The target was a phage associated protein, or possibly one domain of it, with this sequence: MKIDYINFFEQVVPDWMRESNVKMQEVGFNTEAYWQWANQSIVAICEKYGNDSLINGQFHLIWEWLEDKANGG

Its binding site was largely helical, with hydrophobic side chains flanked by polar and acidic ones. The binder was a nanobody of 123 residues, which started as: QVKLEESGGGSVQAGGSLRLSCAASGHISSRHQWGWFRQVPGKEREGVARIGSRSGISWYADSVRDRFTISQDNAKNTVYLQMNSLKLEDTAIYYCTLFFFDTSGGGRFIYVWGQGTQVTVSS

Predicted structure:
């Protein structure tokens, strides 16, 4: 599978971050509704790219960063 | 392969208490999120409580706030739900969930649900 990493960083990641901000405004940060969406959408993106190590590593970093913010990090 | 096993469900009179347990078998990362959901047949699943493994900060649905307490024992890979002052509307199947990034599996997210345990509250 040939992965378009430039598109991933230019479109997929920024789009996800924008969707995350919208979701936080809709349902509140650190709610079950937010994390159910975040966790499932991250898994879906990672699976779409075949669990490529760079793709998964980027979302791992984002997920830990958001989790730190939500849980007193 | 991570598996979750719930226990502690059963029948209780309104005003009573139950304690649910959920144990994970297999490897889990030190940073993870536990959750409890419930489902009344014919309705969508509803989030009940959530706890992050690192911070210990909890979230509760408004309908259970101040009656339910989520806690964790990381040495046992176990999450608990203490349910006090139970009401008829708390009758449901309760599911535990676990989410984490598994570095031992070559780096992938793991999202697991338990089989569910029935809680029945009677008057």
């Amino acid at each position: 599978m040939k992965i378009d990493y430039i598109n991933f960083f230019e479109q997929v990641v920024p789009d996800w971050m924008r969707e995350s901000n919208v979701k936080m405004q809709e349902v509140g940060f650190n709610t079950e509704a937010y994390w159910q969406w975040a966790n499932q959408s991250i898994v879906a993106i990672c699976e779409k790219y075949g669990n490529d190590s760079l793709i998964n590593g980027q979302f791992h970093l984002i997920w830990e960063w958001l989790e730190d913010k939500a849980n007193g990090g | 392969q991570v598996k979750l096993e719930e226990s502690g469900g059963g029948s209780v009179q309104a005003g009573g208490s139950l304690r649910l347990s959920c144990a994970a078998s297999g490897h889990i990362s030190s940073r993870h999120q536990w959750g409890w959901f419930r489902q009344v047949p014919g309705k969508e699943r509803e989030g009940v409580a959530r706890i992050g493994s690192r911070s210990g900060i909890s979230w509760y649905a408004d309908s259970v706030r101040d009656r339910f307490t989520i806690s964790q024992d990381n040495a046992k890979n176990t999450v608990y739900l203490q349910m006090n002052s139970l009401k008829l509307e708390d009758t449901a199947i309760y599911y535990c969930t676990l989410f984490f990034f598994d570095t031992s599996g070559g780096g992938r997210f793991i999202y697991v649900w338990g089989q569910g345990t029935q809680v029945t509250v009677s008057s």

All structures and outcomes described here were predicted by computer, and none was measured at the bench. Residue numbers run sequentially along each chain and follow no antibody scheme.

In the starting model, all three of the nanobody's binding loops reached the target. CDR1 set Arg31 against the target's acidic Glu64, Glu67 and Asp68. CDR2 spanned target residues from Thr31, Glu32 and Trp35 across to Asn71, and CDR3 laid Phe99, Phe101 and Phe109 around the target's Val43, His60 and Trp63. Each design made one or two swaps in the best binder so far, called the parent.

The first design, Phe99Arg in CDR3, underperformed the parent in silico by a wide margin. The phenyl ring had rested against the target's Asn39, Val43 and Trp63, and with arginine the nanobody could not be placed reliably. Burying a charge on such a largely nonpolar surface probably cost more than it returned.

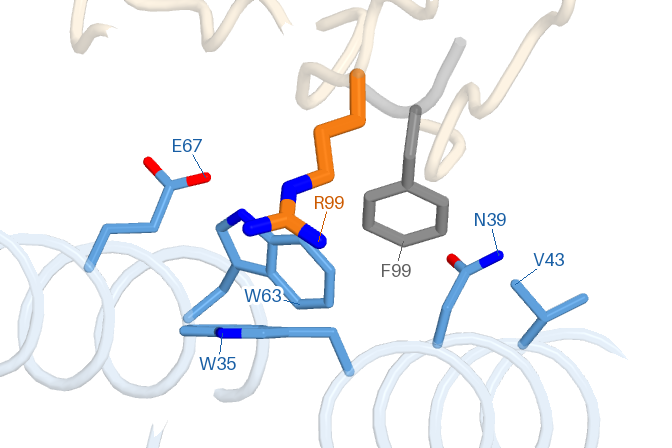
Phe99Arg near target Asn39, Val43 and Trp63, with the old side chain in gray, the new one in orange and target residues in blue. In every panel, a dashed line is a polar contact in that particular model; the text follows the consensus of the predictions, so the two can differ.

Pairing Gln33Asn in CDR1 with Arg54Ser in CDR2 also underperformed severely. Gln33 had hydrogen-bonded to the target's Asn39 and leaned on its Trp63, while Arg54 only grazed target Asp68. Asparagine keeps the amide but is one carbon shorter, so it may have fallen short of its partner. With no dependable model of the complex, neither swap could be singled out.

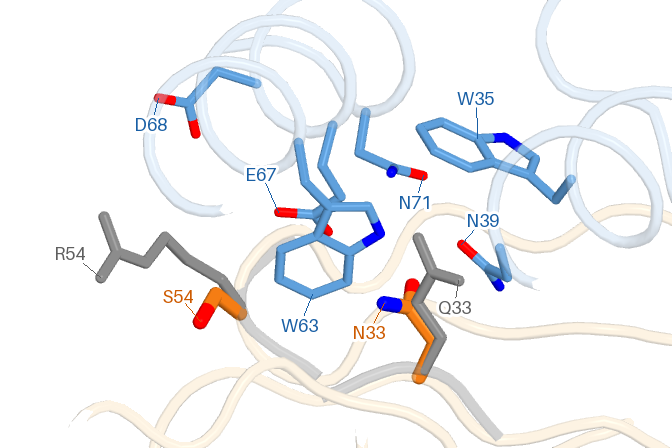
Gln33Asn and Arg54Ser, laid onto the parent's pose, with target Asn39, Trp63 and Asp68.

With Phe109Leu in CDR3, the design greatly underperformed in silico. Phe109 had nestled among the target's Ile42, Cys46, Phe59, His60 and Trp63, and the leucine version found no convincing way to sit on the target. Leucine is also hydrophobic, which suggested that this pocket needed the size or flat face of a ring as well.

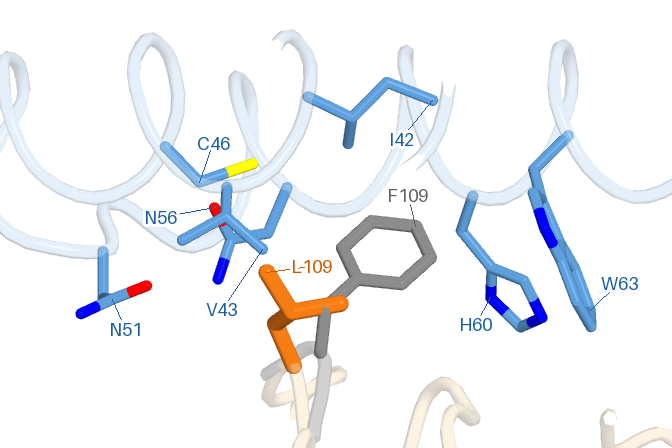
Phe109Leu among target Ile42, Cys46, His60 and Trp63.

The next design combined Arg50Phe in CDR2 with Thr103Ser in CDR3, and it outperformed the parent in silico. Arg50 had formed a salt bridge with the target's Glu32 and lain against its Trp35; phenylalanine gave up the charge pair and packed against both. Position 103 had no lasting contact before or after.

Nearby, the binder's Ser55 gained a hydrogen bond to target Asn71, and its Trp59 left target Glu32 to touch and hydrogen-bond with Asn30, while its Arg31 stopped packing against target Glu67. A resettling of CDR2 may have helped, but the credit could not be divided between the swaps. Both passed into the new parent.

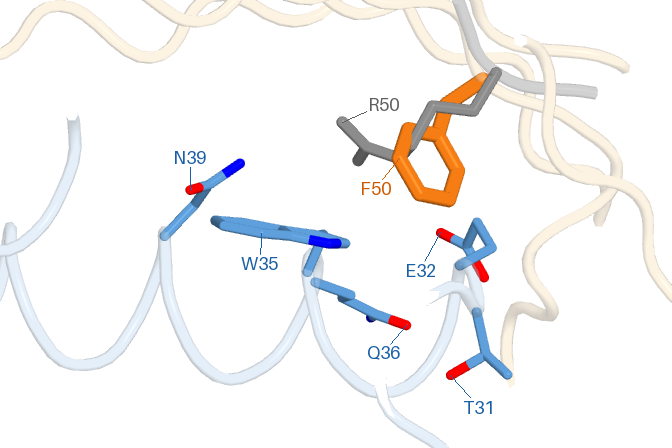
Arg50Phe beside target Glu32 and Trp35.

Gly52Phe, also in CDR2, outperformed that parent in turn. Glycine, having no side chain, had scarcely reached the target's Glu67, whereas the ring lay against both Glu67 and Trp35. Filling unused space plausibly outweighed the loss of the hydrogen bond between binder Trp59 and target Asn30. This design became the parent, carrying Phe50, Phe52 and Ser103.

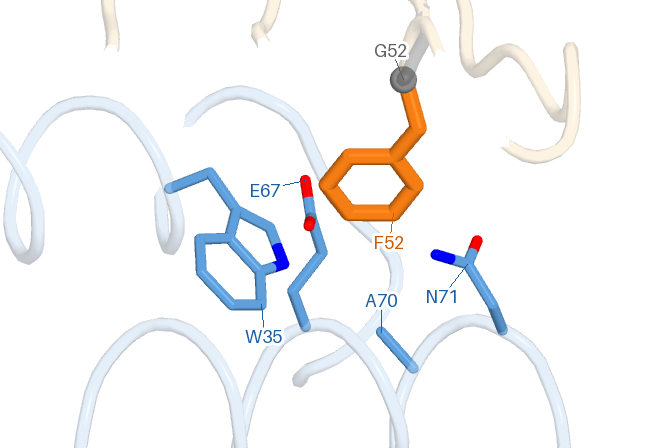
Gly52Phe with target Trp35, Glu67, Ala70 and Asn71.

The reversion Phe50Arg performed about the same as the parent in silico. Arginine still packed against the target's Glu32 and Trp35, restored the salt bridge to Glu32 and added a hydrogen bond to Gln36. Exposed polar contacts compete with water, which may be why they brought no advantage. The tie also cautioned against attributing the earlier gain to Phe50 alone. The parent was kept.

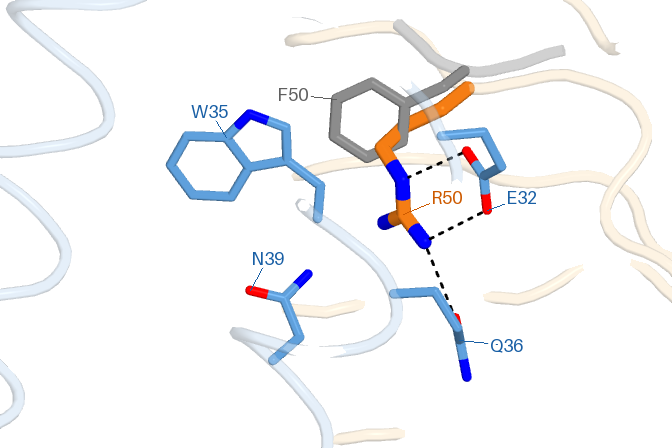
Phe50Arg next to target Glu32, Trp35 and Gln36.

Phe52Ser likewise came out roughly level and was not adopted. In place of the ring's packing against target Trp35 and Glu67, serine made hydrogen bonds to Glu67 and Asn71. The binder's Phe50 picked up target Gln36, and its Arg31 lost the salt bridge to target Glu64. Position 52 could apparently earn its place through either polar or nonpolar contacts.

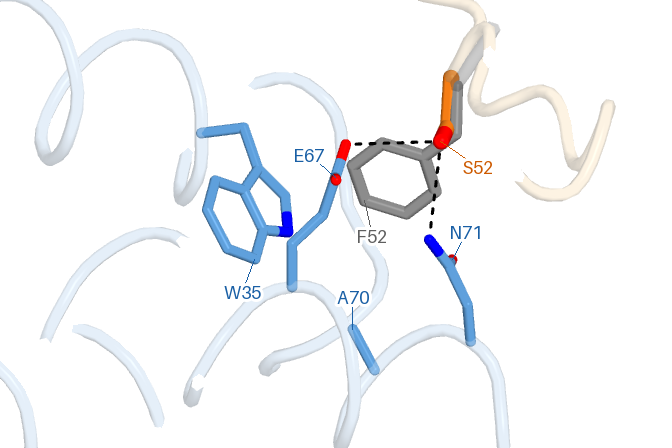
Phe52Ser with target Trp35, Glu67 and Asn71.

A design carrying Phe52Tyr and, in CDR3, Tyr111Glu underperformed the parent. Tyr52 stayed against the target's Trp35 and hydrogen-bonded to it and to Asn30, but lost the packing on Glu67. Glu111 gave up tyrosine's hydrogen bond to target Gln36 and found no stable replacement. Either loss could have mattered, and the new hydrogen bonds evidently did not compensate.

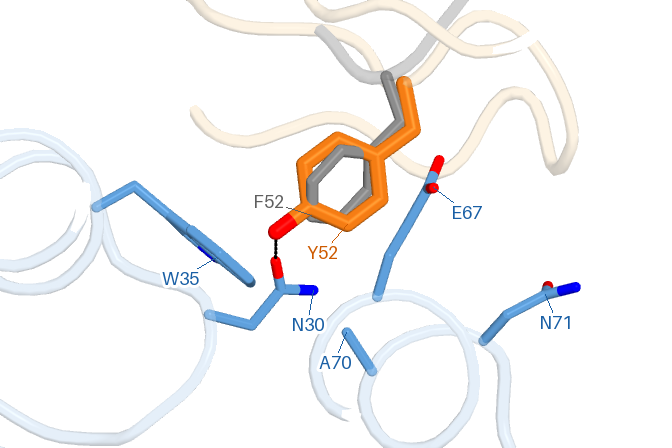
Phe52Tyr near target Asn30, Trp35 and Glu67.

Arg31Lys in CDR1 with Ile57Asn in CDR2 roughly matched the parent, which stayed in place. Lysine kept salt bridges to the target's Glu64 and Asp68, but lacked arginine's bridge to Glu67 and its hydrogen bond to the Glu64 backbone. Asn57 traded packing on target Asn71 for a hydrogen bond to the Ala70 backbone, and binder Phe101 slipped off target Asn56. Keeping a positive charge by the acidic patch may have been enough.

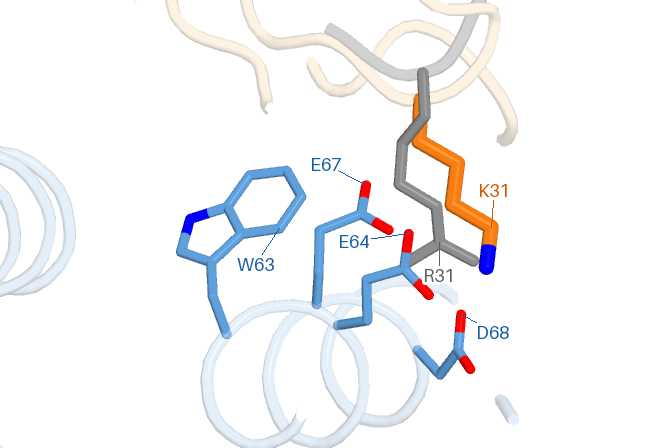
Arg31Lys with target Glu64, Glu67 and Asp68.

When Phe52Tyr was paired with Phe101Tyr in CDR3, the design underperformed in silico. Each ring lost a target partner: Tyr52 held Trp35 without Glu67, and Tyr101 held His60 without Asn56. Elsewhere, binder Gln33 reached target Trp35 and binder Arg54 formed a salt bridge with target Glu67. An added hydroxyl needs both room and a partner, and one or both may have disturbed the fit.

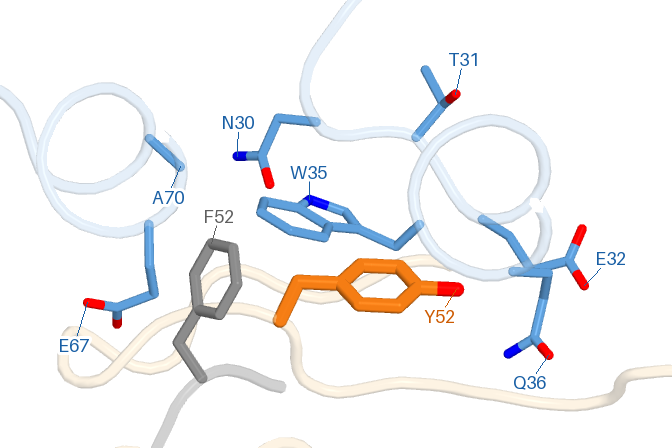
Phe52Tyr with target Asn30, Glu32, Trp35 and Glu67.

Two CDR3 swaps, Phe101Thr and Phe109Tyr, together underperformed by a large margin. The parent's rings had covered the target's Asn56 and His60 and the pocket lined by its Ile42, Cys46 and Phe59, and the variant had no trustworthy bound arrangement. Threonine offered much less surface, while tyrosine may have pushed a hydroxyl into nonpolar surroundings. Either could have done the damage.

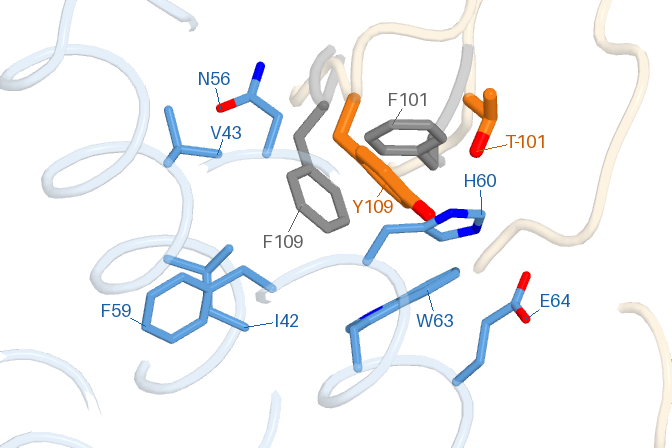
Phe101Thr and Phe109Tyr, superimposed on the parent's pose, with target Ile42, Asn56, Phe59, His60 and Trp63.

Phe50Val with Phe109Leu also underperformed heavily. The swaps removed the ring lying on target Glu32 and Trp35 and the ring in the pocket beside target Trp63, and the model no longer settled on a clear complex. Since Phe109Leu had done similar harm alone, it was the likely cause, leaving little to be learned about valine.

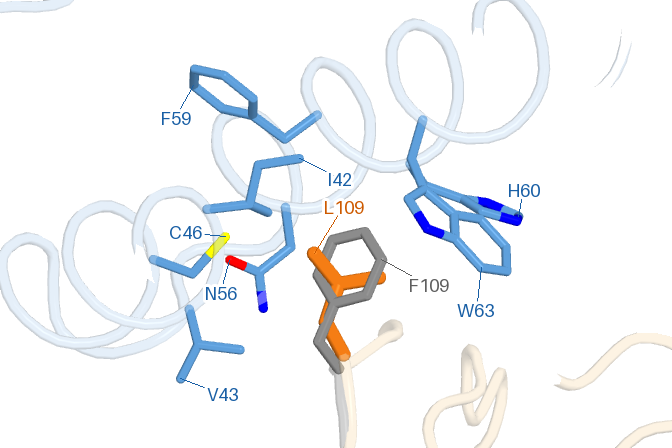
Phe109Leu, laid onto the parent's pose, among target Ile42, Cys46, Phe59 and Trp63.

The combination of Phe52Ile and Phe101Tyr was on a par with the parent in silico and was not carried forward. Isoleucine kept contact with the target's Glu67 but not Trp35, and this time Tyr101 retained both target Asn56 and His60. Tyrosine therefore seemed tolerable at 101, which shifted suspicion in the earlier double-tyrosine design toward position 52.

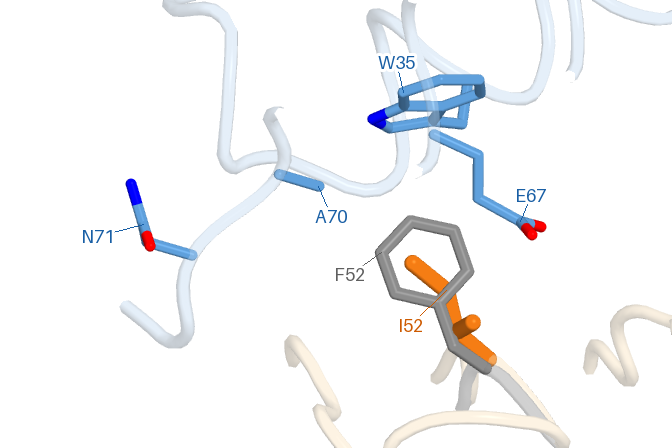
Phe52Ile near target Trp35 and Glu67.

Phe50Arg together with Tyr111Glu made no appreciable difference, so the parent stood. Arginine again kept the packing on target Glu32 and Trp35 and added the salt bridge. Glu111 again lost the hydrogen bond to target Gln36, while binder Trp59 gained contact with target Ala70. Tyr111 looked dispensable here, hinting that Tyr52 had been the liability when it accompanied Glu111.

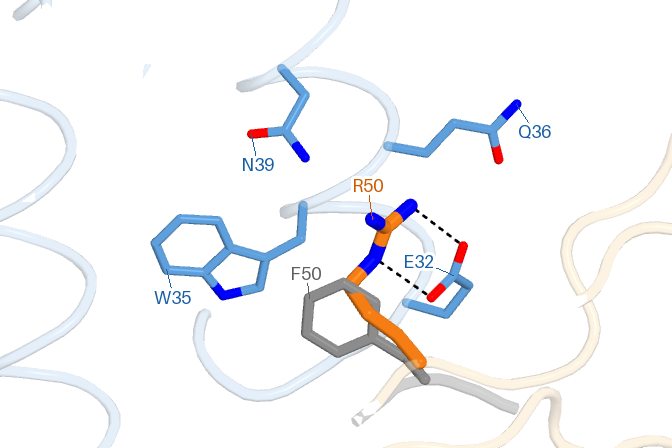
Phe50Arg beside target Glu32 and Trp35.

A design with Phe50Met and Phe101Gln underperformed in silico. Methionine touched the target's Trp35 but no longer its Glu32. Glutamine packed against and hydrogen-bonded to target His60 but let go of Asn56. Both swaps replaced a rigid ring with a flexible chain that covered less of the target, a plausible cost that could not be assigned to either alone.

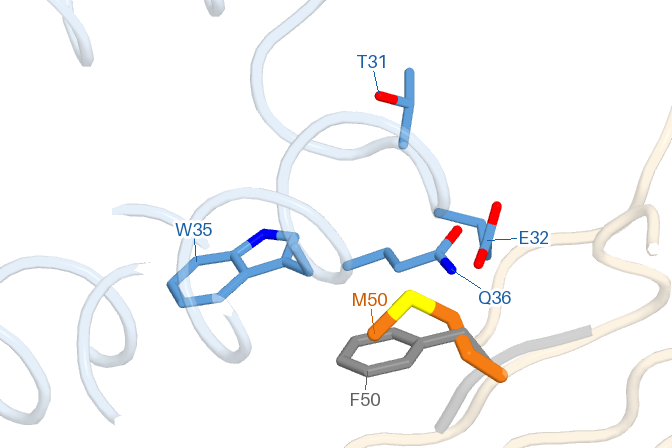
Phe50Met with target Thr31, Glu32, Trp35 and Gln36.

Ile57Asn and Trp59Phe, both in CDR2, together outperformed the parent in silico. Where isoleucine had simply rested on the target's Asn71, asparagine hydrogen-bonded to it. The binder's Trp59 had been touching only target Asn30, whereas the smaller phenylalanine lay along Asn30, Thr31 and Glu32. Asn57 had appeared before in a level design, so the new ring may have mattered, although no design tested it alone. Both swaps entered the new parent.

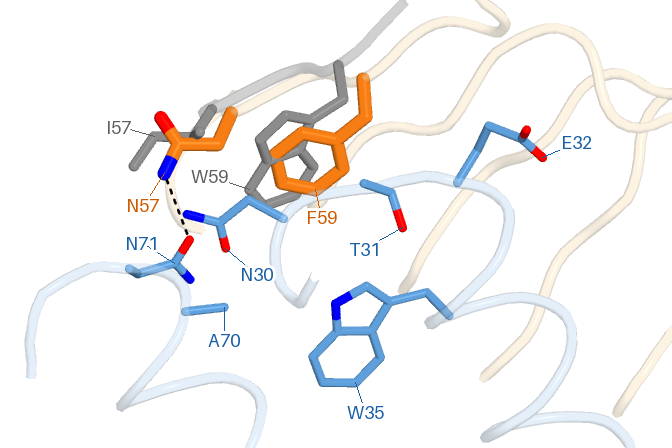
Ile57Asn and Trp59Phe with target Asn30, Thr31, Glu32 and Asn71.

Against this parent, Phe52Asp with Phe99Thr underperformed drastically. Phe52 by now touched the target's Trp35, Glu67, Ala70 and Asn71, and Phe99 still covered its Asn39, Val43 and Trp63. The variant could not be positioned with any certainty. Aspartate would have brought a negative charge near target Glu67, and threonine would have left hydrophobic surface uncovered, so both were plausible causes.

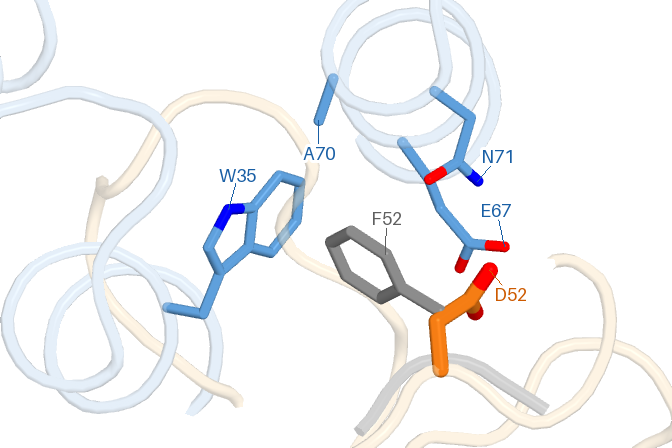
Phe52Asp, superimposed on the parent's pose, near target Trp35, Glu67, Ala70 and Asn71.

On its own, Phe101Thr greatly underperformed the parent. Threonine still touched the target's His60 but no longer reached its Asn56, and binder Arg31 lost the salt bridge to target Glu64. Taken with the tyrosine and glutamine designs, this single swap suggested that position 101 needed a broad aromatic side chain to span that stretch of helix.

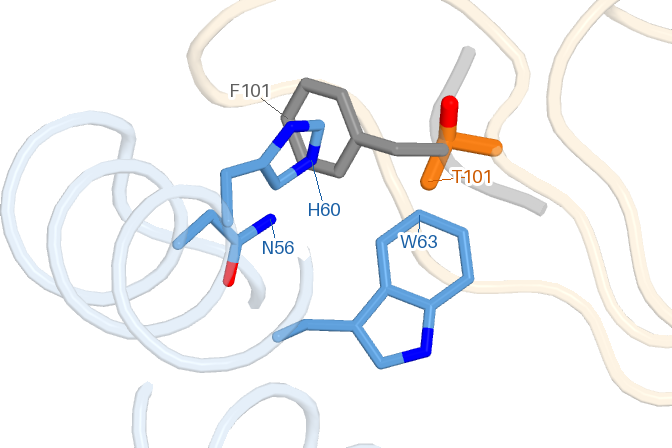
Phe101Thr with target Asn56, His60 and Trp63.

Phe52Tyr and Arg54Tyr in CDR2 underperformed in silico by a wide margin. Tyr52 hydrogen-bonded to the target's Asn30 and Trp35 and kept most of its packing, though not on Ala70. Tyr54 lost arginine's fleeting contact with target Glu67 and Asp68. The binder's Arg31 also lost its bridge to target Glu64, and the binder's Phe59 came off target Thr31. Removing a positive charge near the acidic patch may have compounded a poor fit at 52, but these modest contact changes did not fully explain so large a drop.

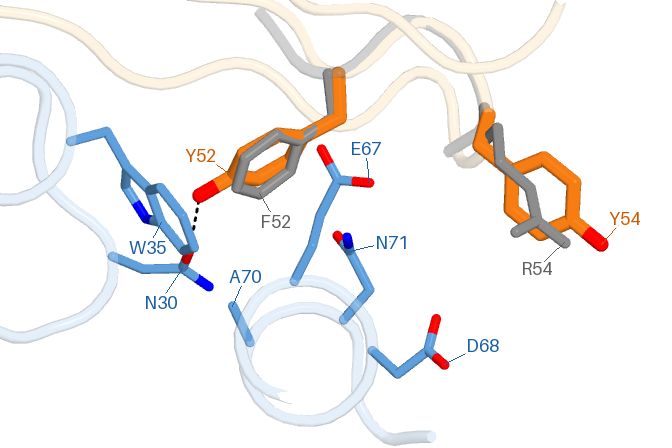
Phe52Tyr and Arg54Tyr with target Asn30, Trp35, Glu67, Asp68 and Asn71.

The best design overall was thus the one carrying Arg50Phe, Gly52Phe, Ile57Asn, Trp59Phe and Thr103Ser. It far outperformed the starting nanobody in silico, and its interface was predicted with confidence. Its sequence was: QVKLEESGGGSVQAGGSLRLSCAASGHISSRHQWGWFRQVPGKEREGVAFIFSRSGNSFYADSVRDRFTISQDNAKNTVYLQMNSLKLEDTAIYYCTLFFFDSSGGGRFIYVWGQGTQVTVSS

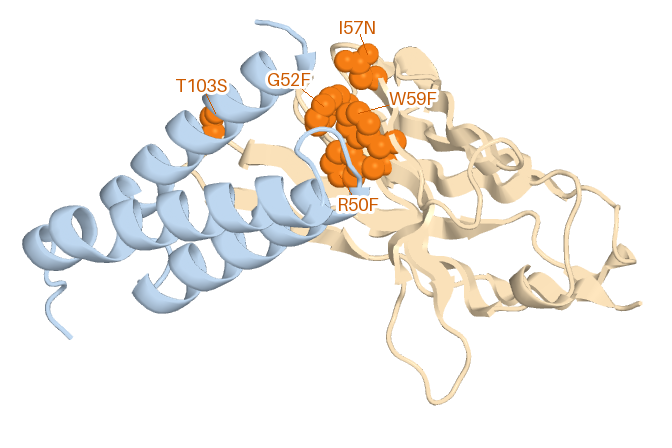
The whole final complex, with the target in pale blue, the binder in pale orange and the side chains that differ from the start as orange spheres.

Above all, the predictions favored a binder that kept aromatic rings in CDR3: Phe99 over the target's Val43 and Trp63, Phe101 across its Asn56 and His60, and Phe109 in the pocket by its Ile42 and Cys46. Arginine at 99, threonine at 101 and leucine at 109 were each very costly alone, while tyrosine at 101 appeared acceptable. In CDR1, the favored designs held a positive side chain at 31 against the target's acidic patch and retained Gln33, which was only ever changed as part of a pair.

The room for improvement appeared to lie in CDR2. Position 50 accepted phenylalanine or arginine against target Glu32 and Trp35. At 52, phenylalanine beat glycine and serine did about as well as phenylalanine, but every design with tyrosine or aspartate there underperformed, always alongside a second swap. The binder's Asn57 and Phe59 were favored together, one bonding to target Asn71 and the other lying along target Asn30 to Glu32. For the best predicted binding, the lesson was to refine the fit of this loop while avoiding smaller or charged replacements for the three CDR3 rings.